# Redesigning a minibinder for a Vampirovibrio protein

The target is a cyclic nucleotide-binding domain-containing protein from Vampirovibrio.

Target sequence: MMDKVIQHFGKGETIFPEGTKGDRIYRIISGEVLICKKGVQGKTIPITKLGEGEIFGEMYLFDGSGSRSASVVAASDLKVEVYFEDEIQAELINAPPEVQQMLTSFTNRLKNTTGNFASLFKEKMIVELPDGTMKVVDGQ

Starting binder: NKRGRFLAIILQSQSKRMKKYLKEMKKMLEEEIEDEDEDEDDEEENEEMEEIIKEEQEEYEILEDKVKKIIKKNQ

The two are predicted to dock like this:
Amino acid sequence: MMDKVIQHFGKGETIFPEGTKGDRIYRIISGEVLICKKGVQGKTIPITKLGEGEIFGEMYLFDGSGSRSASVVAASDLKVEVYFEDEIQAELINAPPEVQQMLTSFTNRLKNTTGNFASLFKEKMIVELPDGTMKVVDGQ
Amino acid sequence: NKRGRFLAIILQSQSKRMKKYLKEMKKMLEEEIEDEDEDEDDEEENEEMEEIIKEEQEEYEILEDKVKKIIKKNQ
């Protein structure tokens, strides 16, 4: 049985930078985060926004890399549940092999799609409109 | 609330994220195809990306069906 660990972040805080070692996974209780990738010339490219109930930071564990594949930044005041790697591994030991394979498959597909997405939007930015929708615009 | 359900929550979140990515990629590709400046290289790249999106959509649908069955079993 996992005990819940709660953490808070303020708007604009980095939860973790791309390329750092992963040791935990997060679930959003309230607020939003931006998933970001490094672009050319050191620019940060926002890829997508996640909200309440969604999981992030899981890819390092299921892709075998140990490293964060993207940066995650709080897009609002943020409250998250924190799940440490050893707690997740304890659940995986008892999971059917099909579930384990699905976690790996989704992770690999998400990584491929993020790479293809970045190829399409290499010189573009994502902006949030007043109604909350995301729009892609050309950068300079 | 805890046993086995966290892995299902991860799978659901991954599925939702994949759906969002595929939807946005399709939208962006549609905008690029409508570009008036057509040459042989642009057309070939667009066709290759269409095949990639189609393949990923098919794989996503297979995985989504499996996720739904797992969640149903855990309820």
């Amino acid at each position: 049985m996992m005990d819940k660990v709660i953490q808070h972040f303020g708007k604009g805080e980095t939860i973790f930078p791309e390329g750092t070692k992963g040791d935990r996974i997060y679930r959003i209780i309230s607020g939003e985060v931006l998933i970001c990738k490094k672009g050319v010339q050191g620019k940060t490219i926002p890829i997508t926004k996640l909200g309440e109930g969604e999981i992030f930071g899981e890819m390092y564990l299921f892709d075998g890399s140990g490293s964060r594949s993207a940066s995650v930044v709080a897009a609002s005041d943020l409250k998250v549940e924190v799940y440490f790697e050893d707690e997740i591994q304890a659940e995986l030991i008892n999971a059917p092999p099909e579930v384990q394979q699905m976690l790996t498959s989704f992770t690999n597909r998400l990584k491929n799609t993020t790479g293809n997405f970045a190829s399409l939007f290499k010189e573009k930015m994502i902006v949030e409109l007043p109604d909350g929708t995301m729009k892609v615009v050309d950068g300079q | 609330n805890k046993r086995g359900r966290f892995l299902a929550i991860i799978l659901q979140s991954q599925s939702k994220r994949m759906k969002k990515y595929l939807k946005e990629m399709k939208k962006m590709l549609e905008e690029e195809i409508e570009d008036e400046d057509e040459d042989e290289d642009d057309e070939e790249e667009n066709e290759e990306m269409e095949e990639i999106i189609k393949e990923e959509q098919e794989e996503y649908e297979i995985l989504e069906d499996k996720v739904k069955k797992i969640i149903k079993k855990n309820q």

Every structure and binding effect described here is predicted by computation rather than measured.

## Serine 13 to tryptophan

Problem: In the binder's first helix, Ser13 rests against target Ile55 and hydrogen-bonds to its backbone. What happens with tryptophan here?

Solution: The predicted effect is strongly negative, and no reliable bound structure emerges. Tryptophan probably cannot fit where serine's small hydroxyl approaches the target backbone.

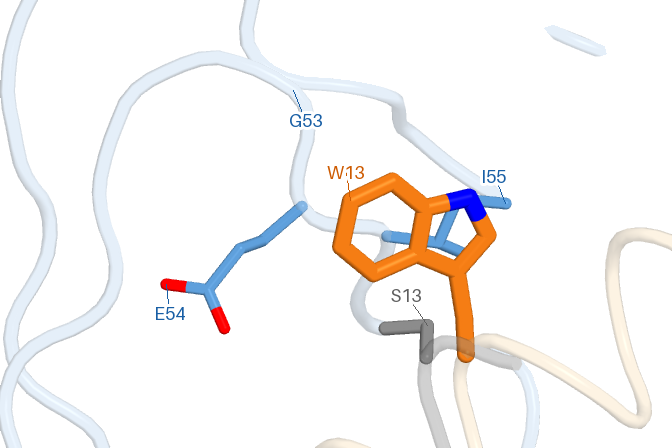
Serine 13 (gray) to tryptophan (orange), with target Gly53, Glu54 and Ile55 in blue. These views use one predicted model apiece and draw its polar contacts as dashes; the text follows the consensus of the predictions, so the two can differ.

## Glutamate 56 to tyrosine

Problem: Glu56, in the binder's second helix, forms a salt bridge with target Arg109. How does tyrosine compare?

Solution: This variant is expected to be a weaker binder. Tyr56 touches target Asn112 and Thr113 and hydrogen-bonds to Asn116, which apparently does not repay the lost charge pair.

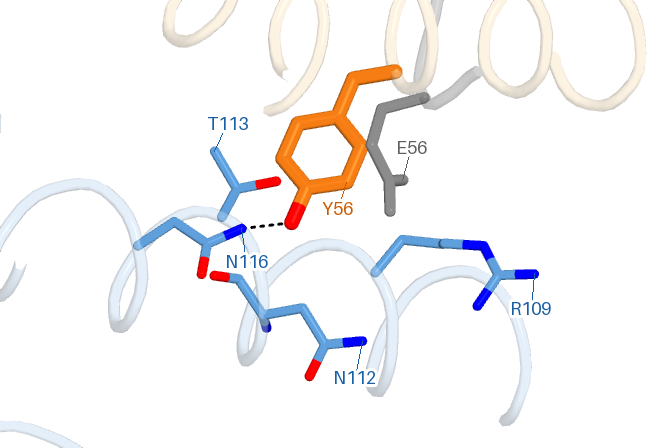
Glutamate 56 to tyrosine, with target Arg109, Asn112, Thr113 and Asn116.

## Arginine 17 to isoleucine

Problem: The binder's first-helix Arg17 lies against target Leu50 and Leu110 and pairs with Glu58. What does isoleucine do here?

Solution: It is inferior by the score. Ile17 keeps only target Leu50, suggesting that arginine's reach, and perhaps its charge, suits this site.

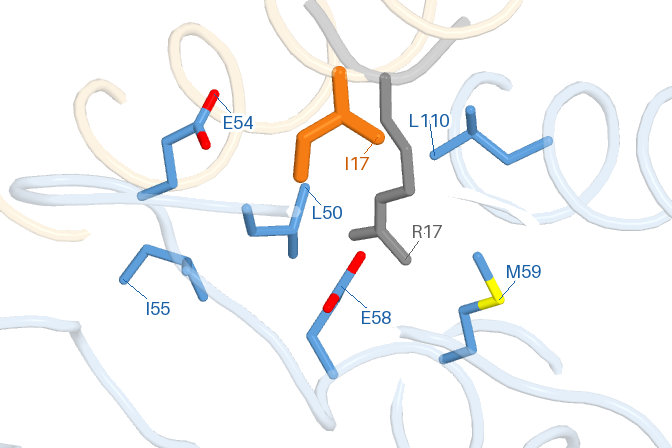
Arginine 17 to isoleucine, near target Leu50, Glu58 and Leu110.

## Serine 13 to histidine, isoleucine 52 to serine, glutamate 56 to aspartate

Problem: Binder Ser13 bonds to the backbone of target Ile55, while second-helix Ile52 and Glu56 meet target Asn116 and Arg109, respectively. What if all three change?

Solution: A much weaker binder is expected, and its placement is uncertain. Crowding at position 13 would fit the tryptophan result, but the other swaps may contribute.

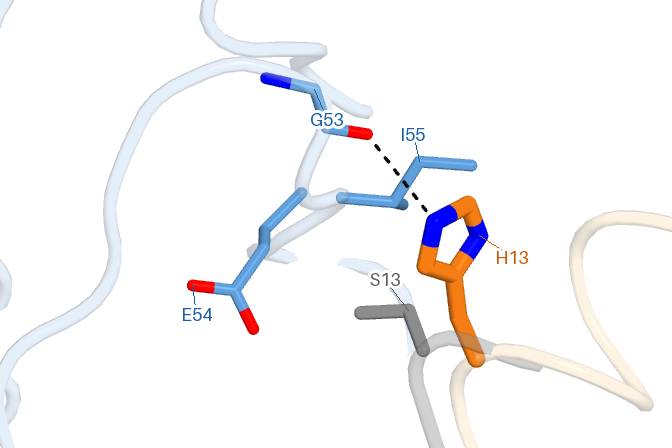
Serine 13 to histidine, with target Gly53, Glu54 and Ile55.

## Glycine 4 to tyrosine

Problem: Gly4, in the binder's opening loop, has no lasting contact with the target. What follows from a swap to tyrosine?

Solution: The predicted effect is positive, and this variant replaces the start as the working design. Tyr4 lies against target Ala95, Pro96 and Val99, while binder residues 5 to 7 gain backbone hydrogen bonds to target Glu91. The ring plausibly covers a nonpolar patch and steadies the start of the helix.

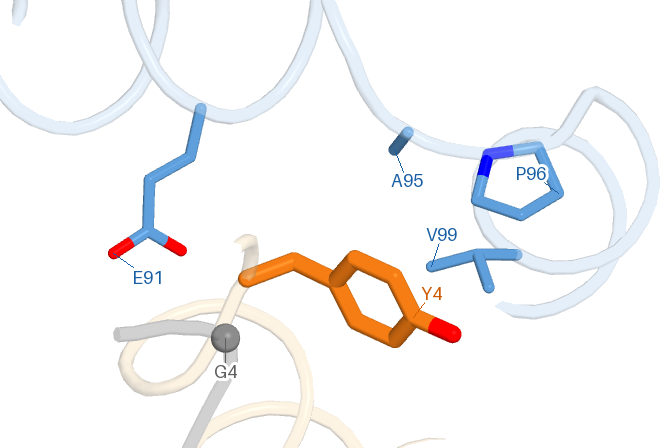
Glycine 4 to tyrosine, with target Glu91, Ala95, Pro96 and Val99.

## Asparagine 74 to tyrosine

Problem: Asn74, at the end of the binder's second helix, also lacks a consistent target partner. How does tyrosine fare there?

Solution: By the score, it is inferior to the working design. Tyr74 touches target Pro96 and Val99 and hydrogen-bonds to Glu98, but binder Tyr4 loses its contact with Val99. The two rings may compete for one patch.

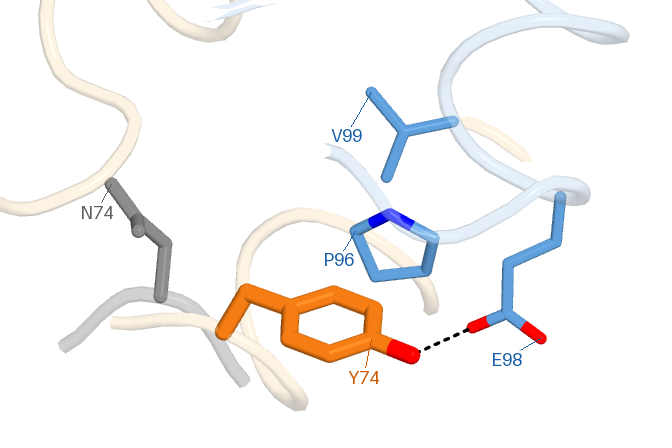
Asparagine 74 to tyrosine, with target Pro96, Glu98 and Val99.

## Arginine 5 to proline, phenylalanine 6 to leucine, glutamate 59 to isoleucine

Problem: Binder Arg5 and Phe6 begin the first helix, their backbones bonding to target Glu91. Phe6 also touches target Tyr83 and Ile88, and second-helix Glu59 leans on target Arg109. What do these swaps do together?

Solution: The variant is expected to be a stronger binder, and all three carry forward. Pro5 rests on target Glu91, Leu6 keeps the backbone bond and both hydrophobic partners, and Ile59 still meets target Arg109. Proline often suits a helix's first turn, though no single swap can be credited.

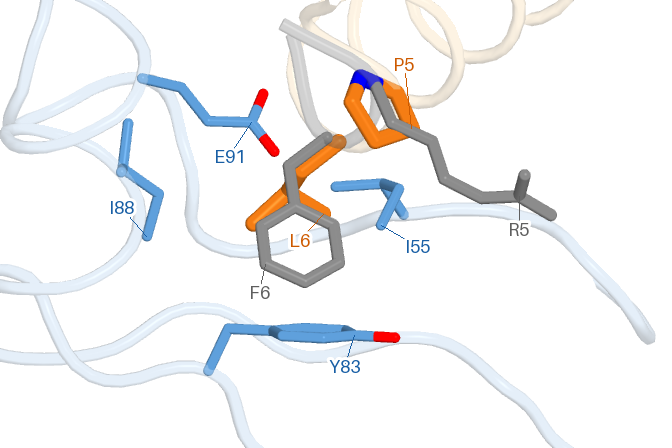
Phenylalanine 6 to leucine and arginine 5 to proline, near target Tyr83, Ile88 and Glu91.

## Methionine 18 to glutamate

Problem: Met18, midway along the binder's first helix, contacts target Phe106, Arg109, Leu110 and Thr113. What does a charged glutamate do here?

Solution: The predicted effect is about neutral, so methionine stays. Glu18 keeps target Phe106 and forms a salt bridge with Arg109, perhaps offsetting the packing it loses.

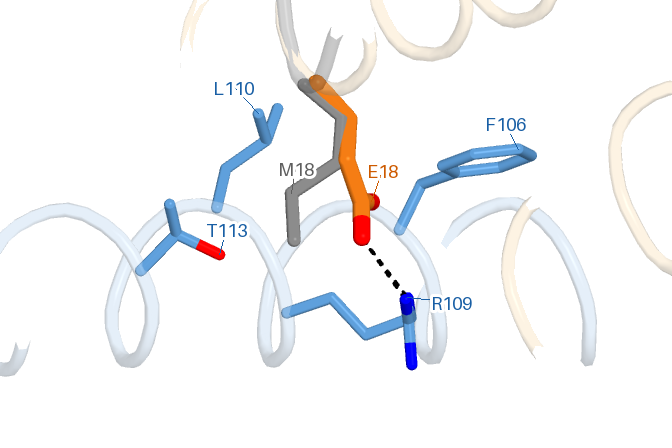
Methionine 18 to glutamate, with target Phe106, Arg109, Leu110 and Thr113.

## Tyrosine 21 to glutamate

Problem: The binder's first-helix Tyr21 touches target Ile47, Thr48, Leu110 and Thr113. How does glutamate compare?

Solution: The two are roughly level by the score, and tyrosine remains. Glu21 contacts target Thr48, Thr113 and Phe117, so a ring seems optional here.

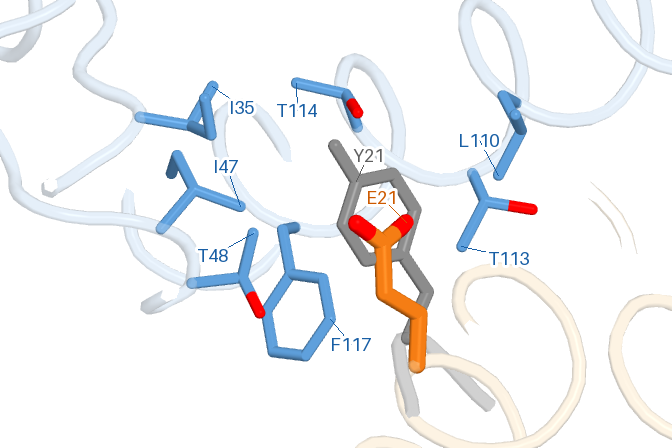
Tyrosine 21 to glutamate, near target Ile47, Thr48, Thr113 and Phe117.

## Glutamate 64 to arginine

Problem: Glu64, in the binder's second helix, only grazes target Phe106. Does reversing its charge matter?

Solution: Predicted binding hardly changes, and the swap is not kept. Arg64 stays just as peripheral, probably leaving its charge little to act on.

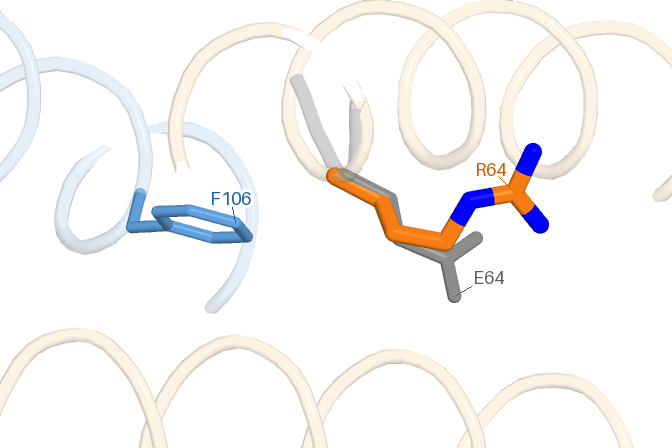
Glutamate 64 to arginine, beside target Phe106.

## Isoleucine 10 to serine, methionine 18 to glutamate, methionine 25 to asparagine

Problem: Along the binder's first helix, Ile10 meets target Ile25, Ile55, Glu58 and Leu103. Met18 sits by target Phe106 and Leu110, and Met25 by target Thr113, Asn116 and Phe117. What if all three turn polar?

Solution: The predicted effect is negative. Ser10 scarcely reaches the target, Glu18 pairs with target Arg109 while binder Glu56 loses that salt bridge, and Asn25 keeps only target Phe117. Since Glu18 alone is tolerated, lost hydrophobic packing at position 10 is a plausible, unproven cause.

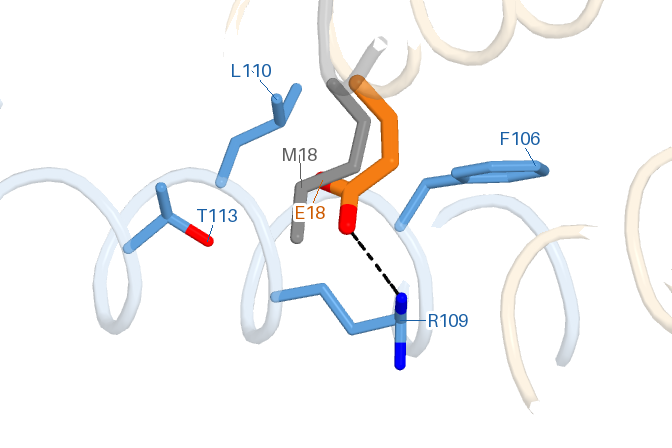
Methionine 18 to glutamate, among target Phe106, Arg109, Leu110 and Thr113.

## Tyrosine 4 to methionine, tyrosine 60 to aspartate, isoleucine 70 to serine

Problem: Binder Tyr4 covers target Ala95, Pro96 and Val99. On the second helix, Tyr60 touches target Phe106, and Ile70 touches target Glu98 and Met102. How does this combination fare?

Solution: It is far inferior by the score. Met4 finds no stable partner, while Asp60 and Ser70 merely brush the target. The loss of nonpolar contact at these sites probably adds up.

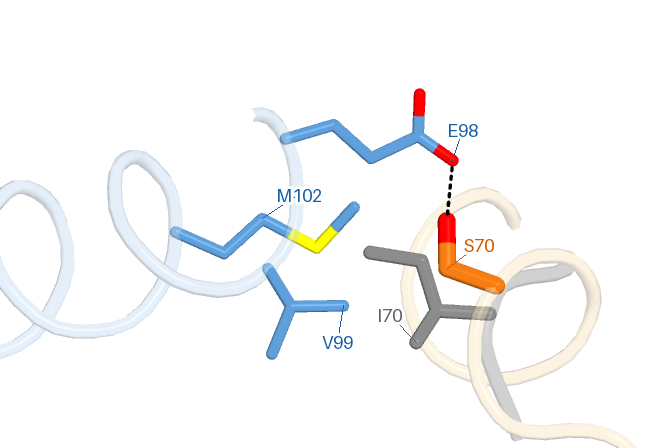
Isoleucine 70 to serine, with target Glu98, Val99 and Met102.

## Leucine 6 to proline, leucine 29 to histidine, methionine 49 to valine

Problem: Binder Leu6 touches target Tyr83 and Ile88 and bonds through its backbone to Glu91. First-helix Leu29 has no regular partner, and second-helix Met49 meets target Asn116 and Leu120. What comes of swapping all three?

Solution: The predicted effect is large and negative. Pro6 only skims target Glu91, His29 remains unengaged, Val49 keeps target Leu120, and binder Tyr4 leaves its patch. Proline lacks the backbone NH needed to bond to Glu91, a likely factor that this variant does not isolate.

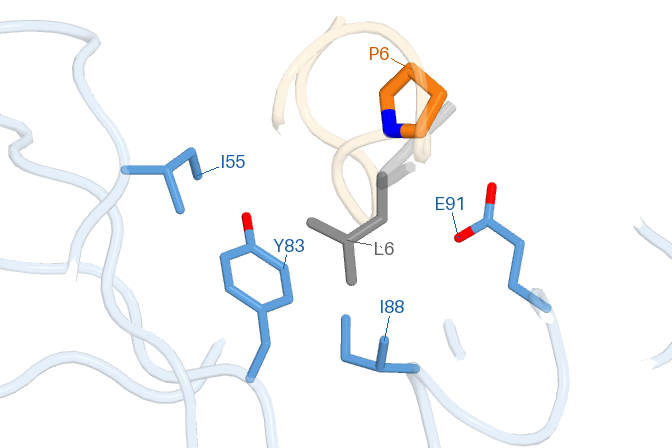
Leucine 6 to proline, near target Tyr83, Ile88 and Glu91.

## Methionine 25 to proline

Problem: Binder Met25 lies against target Thr113, Asn116 and Phe117. What does proline do this far into the first helix?

Solution: About the same binding is expected, so methionine stays. Pro25 keeps target Phe117, and binder Leu29 picks up target Phe121. Proline usually disrupts a helix, and the contacts do not clearly explain this tolerance.

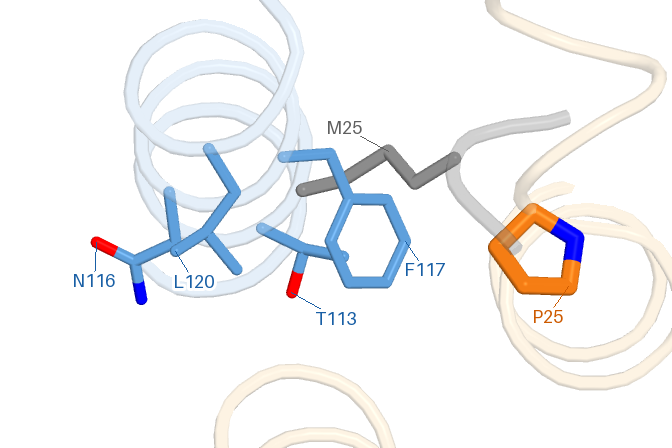
Methionine 25 to proline, with target Thr113, Asn116, Phe117 and Leu120.

## Leucine 63 to phenylalanine

Problem: Leu63, in the binder's second helix, contacts target Met102, Ser105 and Phe106. What difference does phenylalanine make?

Solution: The predicted effect is negligible, and leucine remains. Phe63 retains target Ser105 and Phe106, suggesting that either hydrophobic side chain serves.

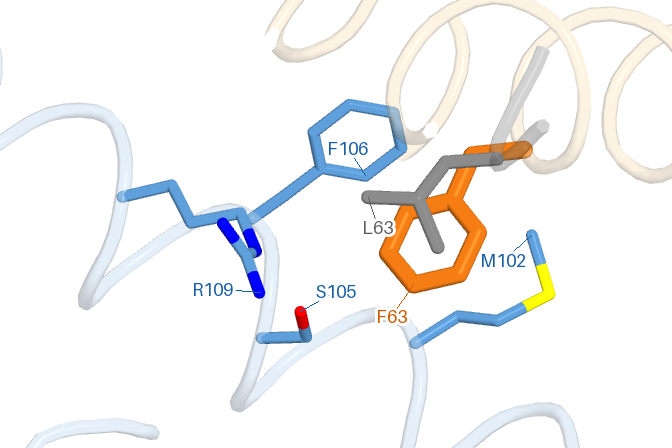
Leucine 63 to phenylalanine, near target Met102, Ser105 and Phe106.

## Isoleucine 52 to tyrosine

Problem: In the working design, second-helix Ile52 makes only glancing contact with target Asn116. What happens with tyrosine?

Solution: The variant is superior by the score and is kept. Tyr52 rests against target Asn116 and hydrogen-bonds to it and to Thr113, including the threonine's backbone. Its length and hydroxyl probably suit this polar patch.

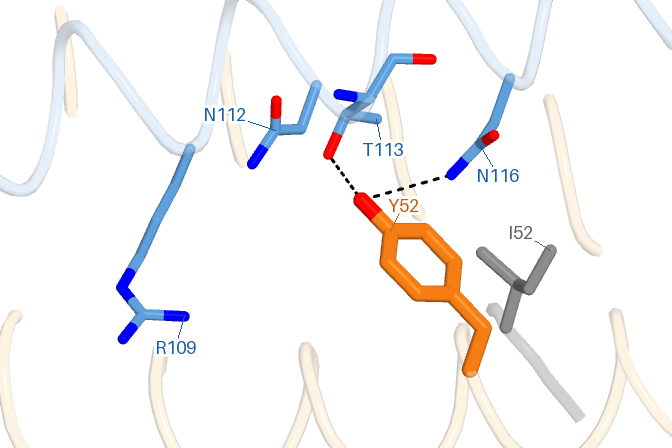
Isoleucine 52 to tyrosine, with target Arg109, Asn112, Thr113 and Asn116.

## The resulting design

The best design overall carries Tyr4, Pro5, Leu6, Tyr52 and Ile59, and is expected to be a much stronger binder than the start.

Final binder: NKRYPLLAIILQSQSKRMKKYLKEMKKMLEEEIEDEDEDEDDEEENEEMEEYIKEEQEIYEILEDKVKKIIKKNQ

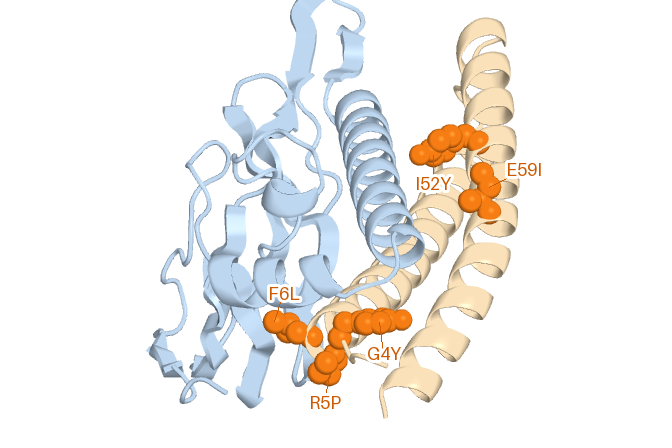
The final complex, with the target pale blue, the binder pale orange and the changed side chains as orange spheres.

## What this target wants

The predictions favor a hydrophobic binder face, with Leu7, Ile10 and Leu11 against target Ile55, Val99, Leu103 and Phe106, and Tyr60, Leu63 and Ile70 along target Phe106 and Met102. They also favor precise polar partners: a small Ser13 at the backbone of target Ile55, a long Arg17 reaching target Glu58, and Glu56 opposite target Arg109.

Tyrosine is favored at binder position 4, over the nonpolar patch around target Pro96, and at 52, where it bonds to target Thr113 and Asn116. Binder positions 18, 21, 25, 63 and 64 tolerate the single swaps tried.

The predictions argue against bulk at binder position 13 and a second tyrosine competing from 74. Less certainly, because the evidence comes from combined swaps, they also disfavor proline at 6 and small polar residues at 10, 60 and 70.